# Recognizing a helical face of a ferritin-like protein

The site on this DNA-binding ferritin-like protein from Mycoplasmatota mixes aliphatic and aromatic side chains with acids and lysines. A binder must cover the oily groups without leaving nearby charges deprived of both water and a partner. Here a 63-residue minibinder meets the site with its first and third helices.

Target sequence: MKNIQLLRTLEATLILMQLKVKNFHWNLKGEDFFEIHEQLDKFYDDVVEQMDALAEKIVMLDSVAIGNFKETLDLSLIKEAESAKVNEKLVFSQIASDLKTILTFLETNATEWNILVQPVIDELIIFAHTWKWKFKASLGE

Starting binder sequence: QPLSDIPPDEMTHQQKMARLIQLLEEGTLEQLEAYKFAMRDDPAFAQLVAKAIKLWKRARGLE

All structures and outcomes below are predictions from models, untested by experiment. Each step mutates the current lead, initially the starting binder.

## The interface around target W133 and K42

Step 1 is E25S/R60L. Binder E25 hydrogen-bonds to target H129, and binder R60 rests on target W133. With these mutations, we see steady predicted binding, and the lead stays. Serine keeps the hydrogen bond and leucine the ring contact, suggesting that neither original charge is essential.

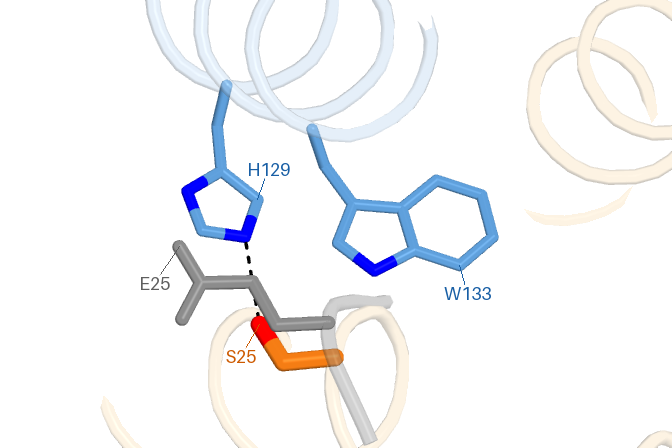
E25S beside target H129 and W133, with the old side chain gray, the new one orange and target residues blue. The close-ups each come from a single predicted structure, whose polar contacts are dashed; the discussion ignores those that don't recur across predictions.

Step 2, R58M, replaces an arginine that hydrogen-bonds to the target K42 backbone and forms a salt bridge with target D46. The computed outcome is a gain, giving a new lead. Methionine only grazes K42, while binder L55 gains target T130 and W131 and loses F127. Repacking nearby may outweigh the lost polar bonds.

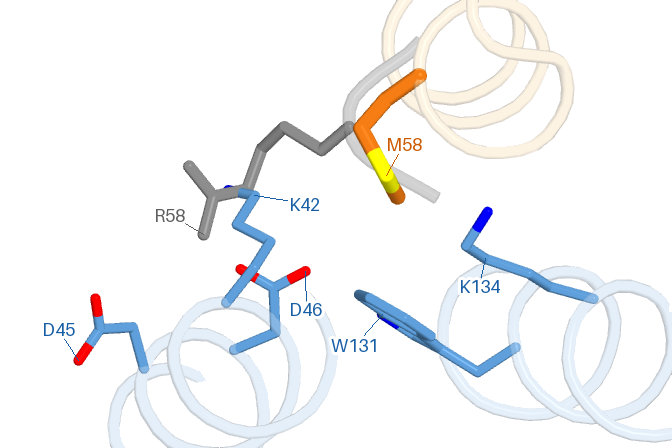
R58M among target K42, D45, D46, W131 and K134.

## The small residues of helix 3

Step 3 makes the change Q47D/A52G. Binder Q47 has no lasting target contact, while A52 lies against target I126. The predicted result is an improvement, and both mutations are carried forward. D47 finds no partner, G52 only skims I126, and binder I21 gains target I125. Removing a methyl group may let the helices settle differently, but neither mutation is tested alone.

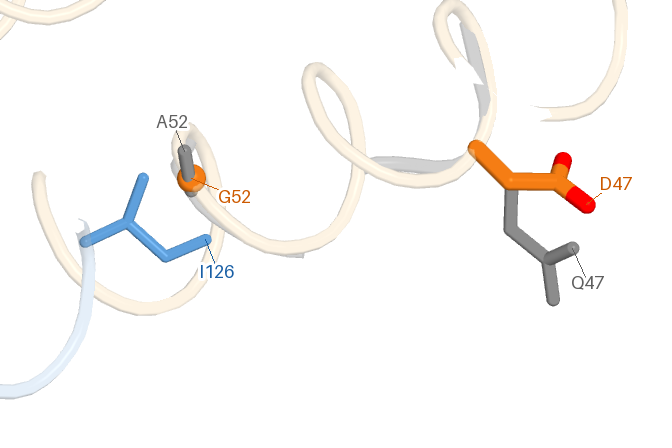
A52G and Q47D, with target I126.

Step 4 is I21V/A59G. Binder I21 touches target I125 and H129; binder A59 touches target W133 and K134. The pair is modelled as strongly unfavorable and is dropped. Valine loses I125, and glycine scarcely reaches its partners. Lost packing or glycine's loosening of the helix could be responsible.

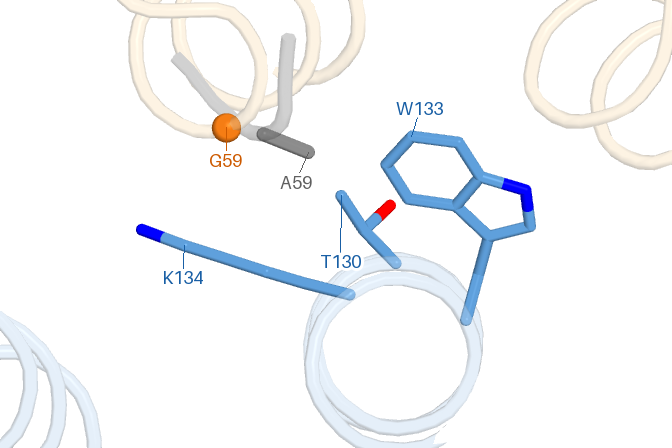
A59G near target T130, W133 and K134.

Step 5, G52I/R60M, alters the glycine skimming target I126 and the arginine on target W133. We see much looser predicted binding, so the lead stands. No reliable bound arrangement emerges. Since leucine was tolerated at binder position 60, crowding by the branched isoleucine at 52 is the likelier cause.

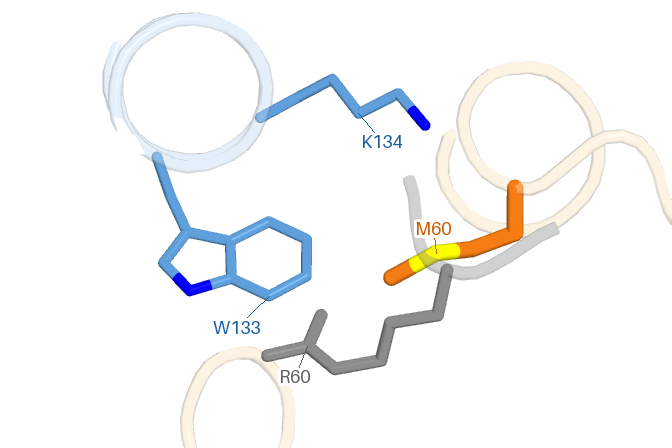
R60M beside target W133 and K134.

## The charged borders

Step 6, M58R, restores arginine where the lead's methionine now touches target W131. Against the current lead, the computed outcome is a wash, and methionine stays. Arginine recovers its bonds to target K42 and D46. The advantage of methionine in step 2 may therefore depend on the surrounding sequence.

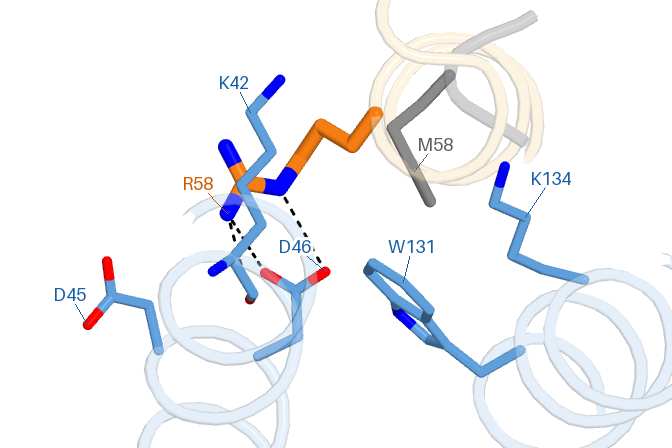
M58R among target K42, D45, D46, W131 and K134.

Step 7 makes the change E25R/L48R/A59E/R60M. Binder L48 lies across target D122, E123 and I126; the other residues meet target H129, W133 and K134. The predicted result is a steep decline, and the variant is set aside. Its placement is uncertain, but putting charges at the packed binder positions 48 and 59 plausibly carries a desolvation cost.

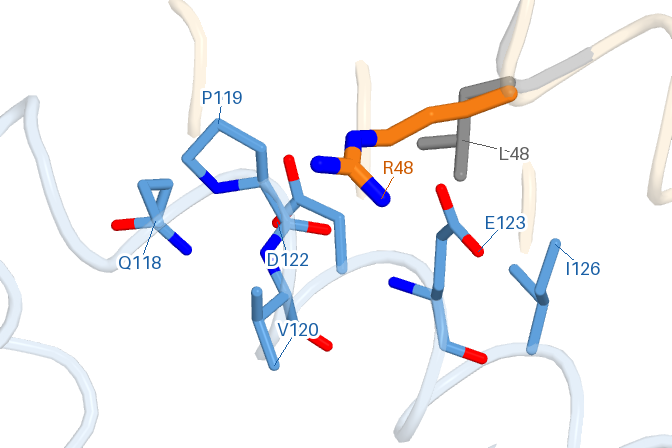
L48R laid onto the earlier design's pose, with target Q118, P119, V120, D122, E123 and I126.

Step 8 is Q14M/E25Y/A59L/R60K. Binder Q14 brushes target A110, E25 bonds to target H129, and A59 and R60 share target W133. The combination is predicted to be unfavorable and is not kept. M14 has no stable partner, while Y25 lies against H129 and W133. L59 meets target T130, W131 and K134, but binder K60 nearly leaves W133 and binder L55 loses target I126. Extra bulk at 59 may displace the helix, though the effects cannot be separated.

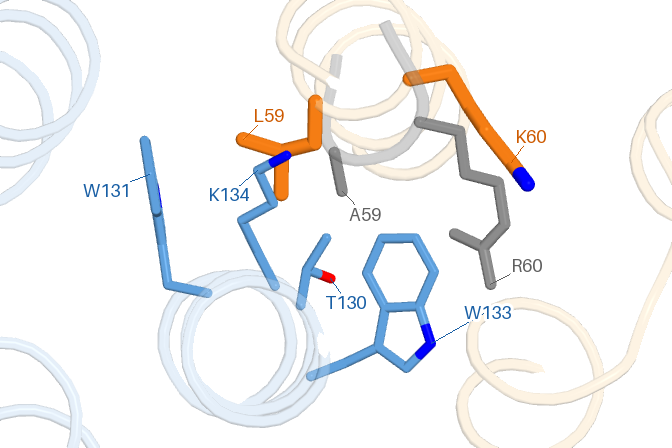
A59L and R60K near target T130, W131, W133 and K134.

Step 9 is K51Y/M58L. Binder K51 forms a salt bridge with target E123, and M58 touches target W131. Introducing both gives far weaker modelled binding, leaving the lead unchanged. Tyrosine bonds to target Q50 and covers E123, I126 and F127, while leucine meets target K42. The lost charge pair is a plausible cost, although leucine's branching may also matter.

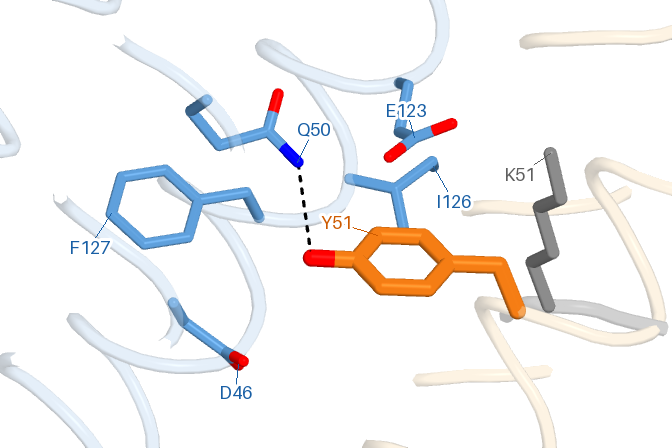
K51Y among target D46, Q50, E123, I126 and F127.

## The patch from target I126 to W133

Step 10, L55Y/R60K, changes the leucine on target I126 and T130 and the arginine on target W133. Compared with the current lead, the expected outcome is a large loss, and neither is retained. Tyrosine adds hydrogen bonds to target Q50 and E123, while lysine leaves W133. The new bonds may not repay the cost of fitting a ring here and giving up the tryptophan contact.

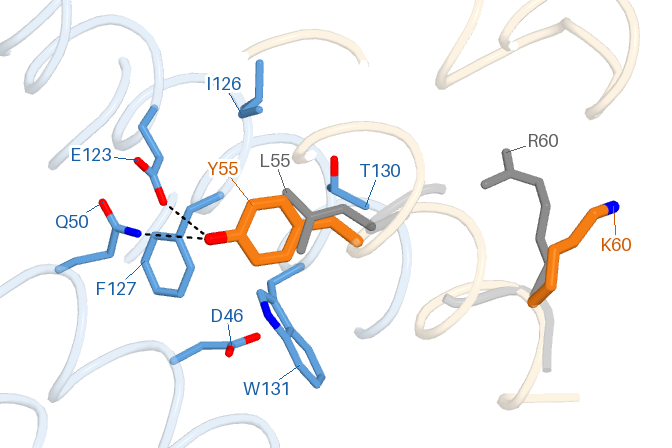
L55Y and R60K with target D46, Q50, E123, I126, F127, T130 and W131.

Step 11 makes the change Q14I/L24F/K51M/L55M. Both binder leucines touch target I126, K51 pairs with target E123, and Q14 grazes target A110. Predicted binding declines sharply, and the lead holds. The binder sits differently, with I14 on target D32, I36 and F92, F24 on target T130 and K134, and both methionines on target W133. Replacing several anchors together probably removes what specified the original orientation.

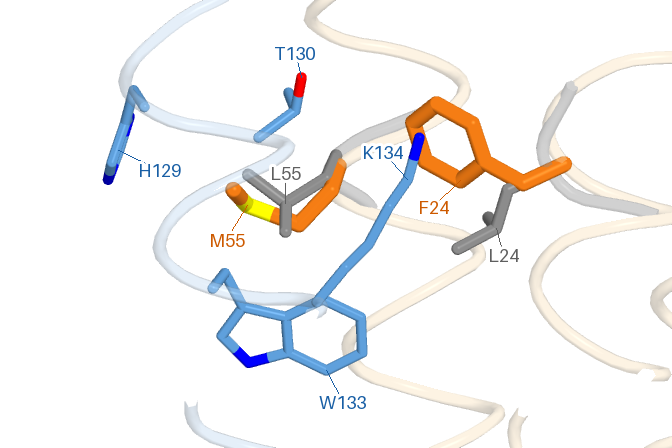
L55M and L24F near target H129, T130, W133 and K134, with the old binder laid onto the new pose.

Step 12, M58W, enlarges the residue touching target W131. The mutation is computed to be highly unfavorable and is discarded. Tryptophan reaches target K42, W131 and K134, but binder L55 loses target I126. The rigid ring may prop the helix away from that contact.

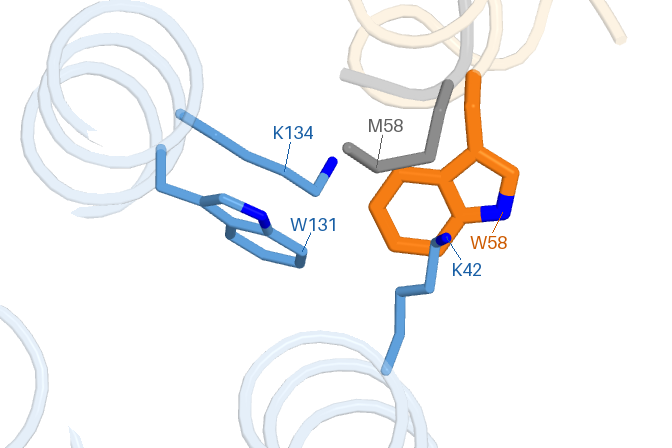
M58W beside target K42, W131 and K134.

Step 13 is E25Y/D47Q/W56F/M58R. Binder E25 bonds to target H129, D47 has no regular partner, W56 grazes target T130, and M58 touches target W131. With these mutations we see tighter predicted binding, and the variant becomes the current lead. Y25 keeps the hydrogen bond and adds packing against target H129 and W133. R58 regains target K42 and D46, while Q47 and F56 remain largely out of contact. Aromatic packing is an attractive explanation, but no variant isolates Y25.

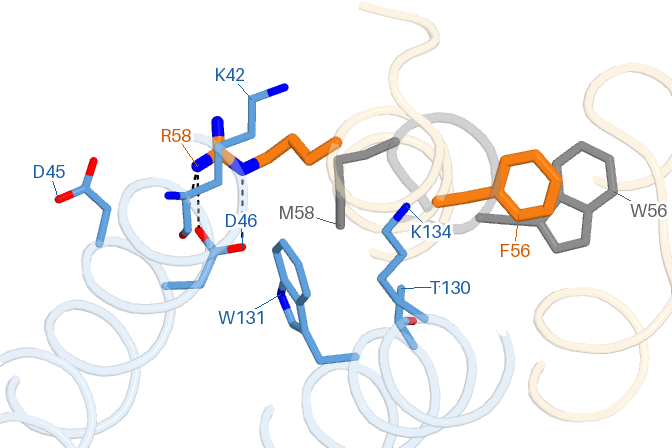
M58R and W56F with target K42, D45, D46, T130, W131 and K134.

Step 14, L55N, replaces the leucine now spanning target I126, F127 and T130. Relative to the current lead, the predicted outcome is a heavy loss, so leucine stays. Asparagine retains only T130. Its polar amide, though similar in size, is probably a poor cover for this oily surface.

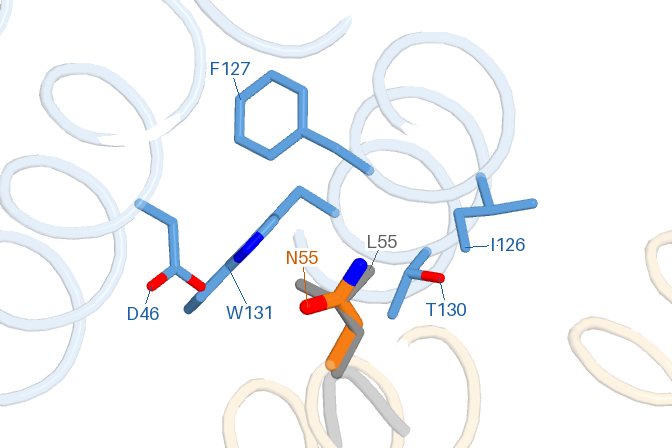
L55N among target D46, I126, F127, T130 and W131.

## The surroundings of target W131 and K134

Step 15 makes the change R58Y, at the residue bonded to target K42 and D46. Modelled binding falls steeply, and arginine is kept. Tyrosine touches target K42, D46 and W131 and bonds to D45, but the salt bridge disappears and binder A59 loses target K134. Because methionine manages without that bridge, ring shape seems a better explanation than charge.

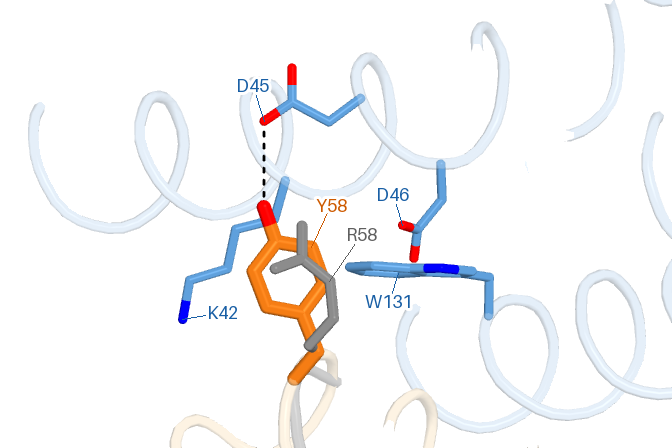
R58Y beside target K42, D45, D46 and W131.

Step 16 is A59W/R60Y. Binder A59 sits against target W131 and K134, and R60 against target W133. The pair is predicted to be very unfavorable and is not adopted. W59 touches target T130, W131 and K134, but Y60 hardly reaches W133, and binder L55 loses target F127 and T130. As in step 8, bulk here may disturb packing one turn away.

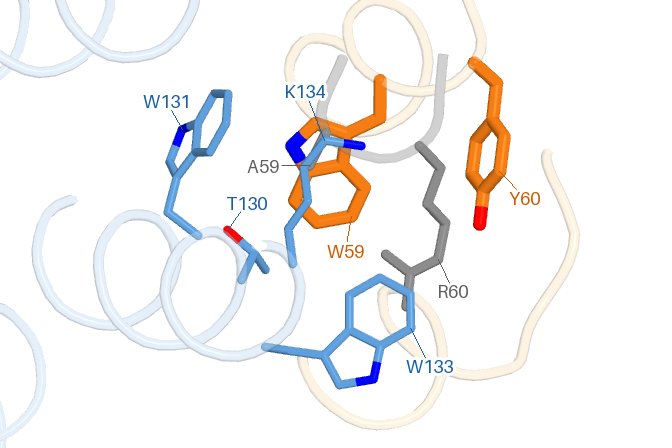
A59W and R60Y near target T130, W131, W133 and K134.

## What the site asks of a binder

The best design overall comes from step 13. It differs from the start by E25Y/A52G/W56F and is predicted to bind far better.

Final binder sequence: QPLSDIPPDEMTHQQKMARLIQLLYEGTLEQLEAYKFAMRDDPAFAQLVAKGIKLFKRARGLE

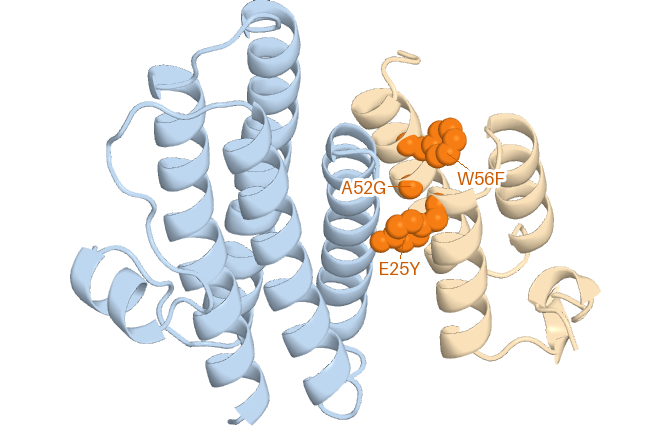
The final complex, with the target pale blue, the binder pale orange and side chains that differ from the start as orange spheres.

The predictions favor an aliphatic center, with binder L20, L24, L48 and L55 gathered around target I126; the clearest evidence is for L55. Binder M17 and I21 extend this packing to target I125 and H129. Polar partners line the border: binder H13 with target D122, K51 with target E123, R58 with target D46, and E63 with target K42.

On the binder, the favored pattern has glycine at 52, alanine at 59, and a flexible, unbranched arginine or methionine at 58. Tyrosine at 25 and a residue at 60 that reaches target W133 complete it, though the evidence at 25, 52, 59 and 60 comes from combined mutations. The models argue against rings at 58 and a polar amide at 55 and, less directly, against bulk at 52 or 59, charge at 48 or 59, and loss of K51. Added contacts alone do not ensure better predicted binding, particularly when they cost L55 its packing.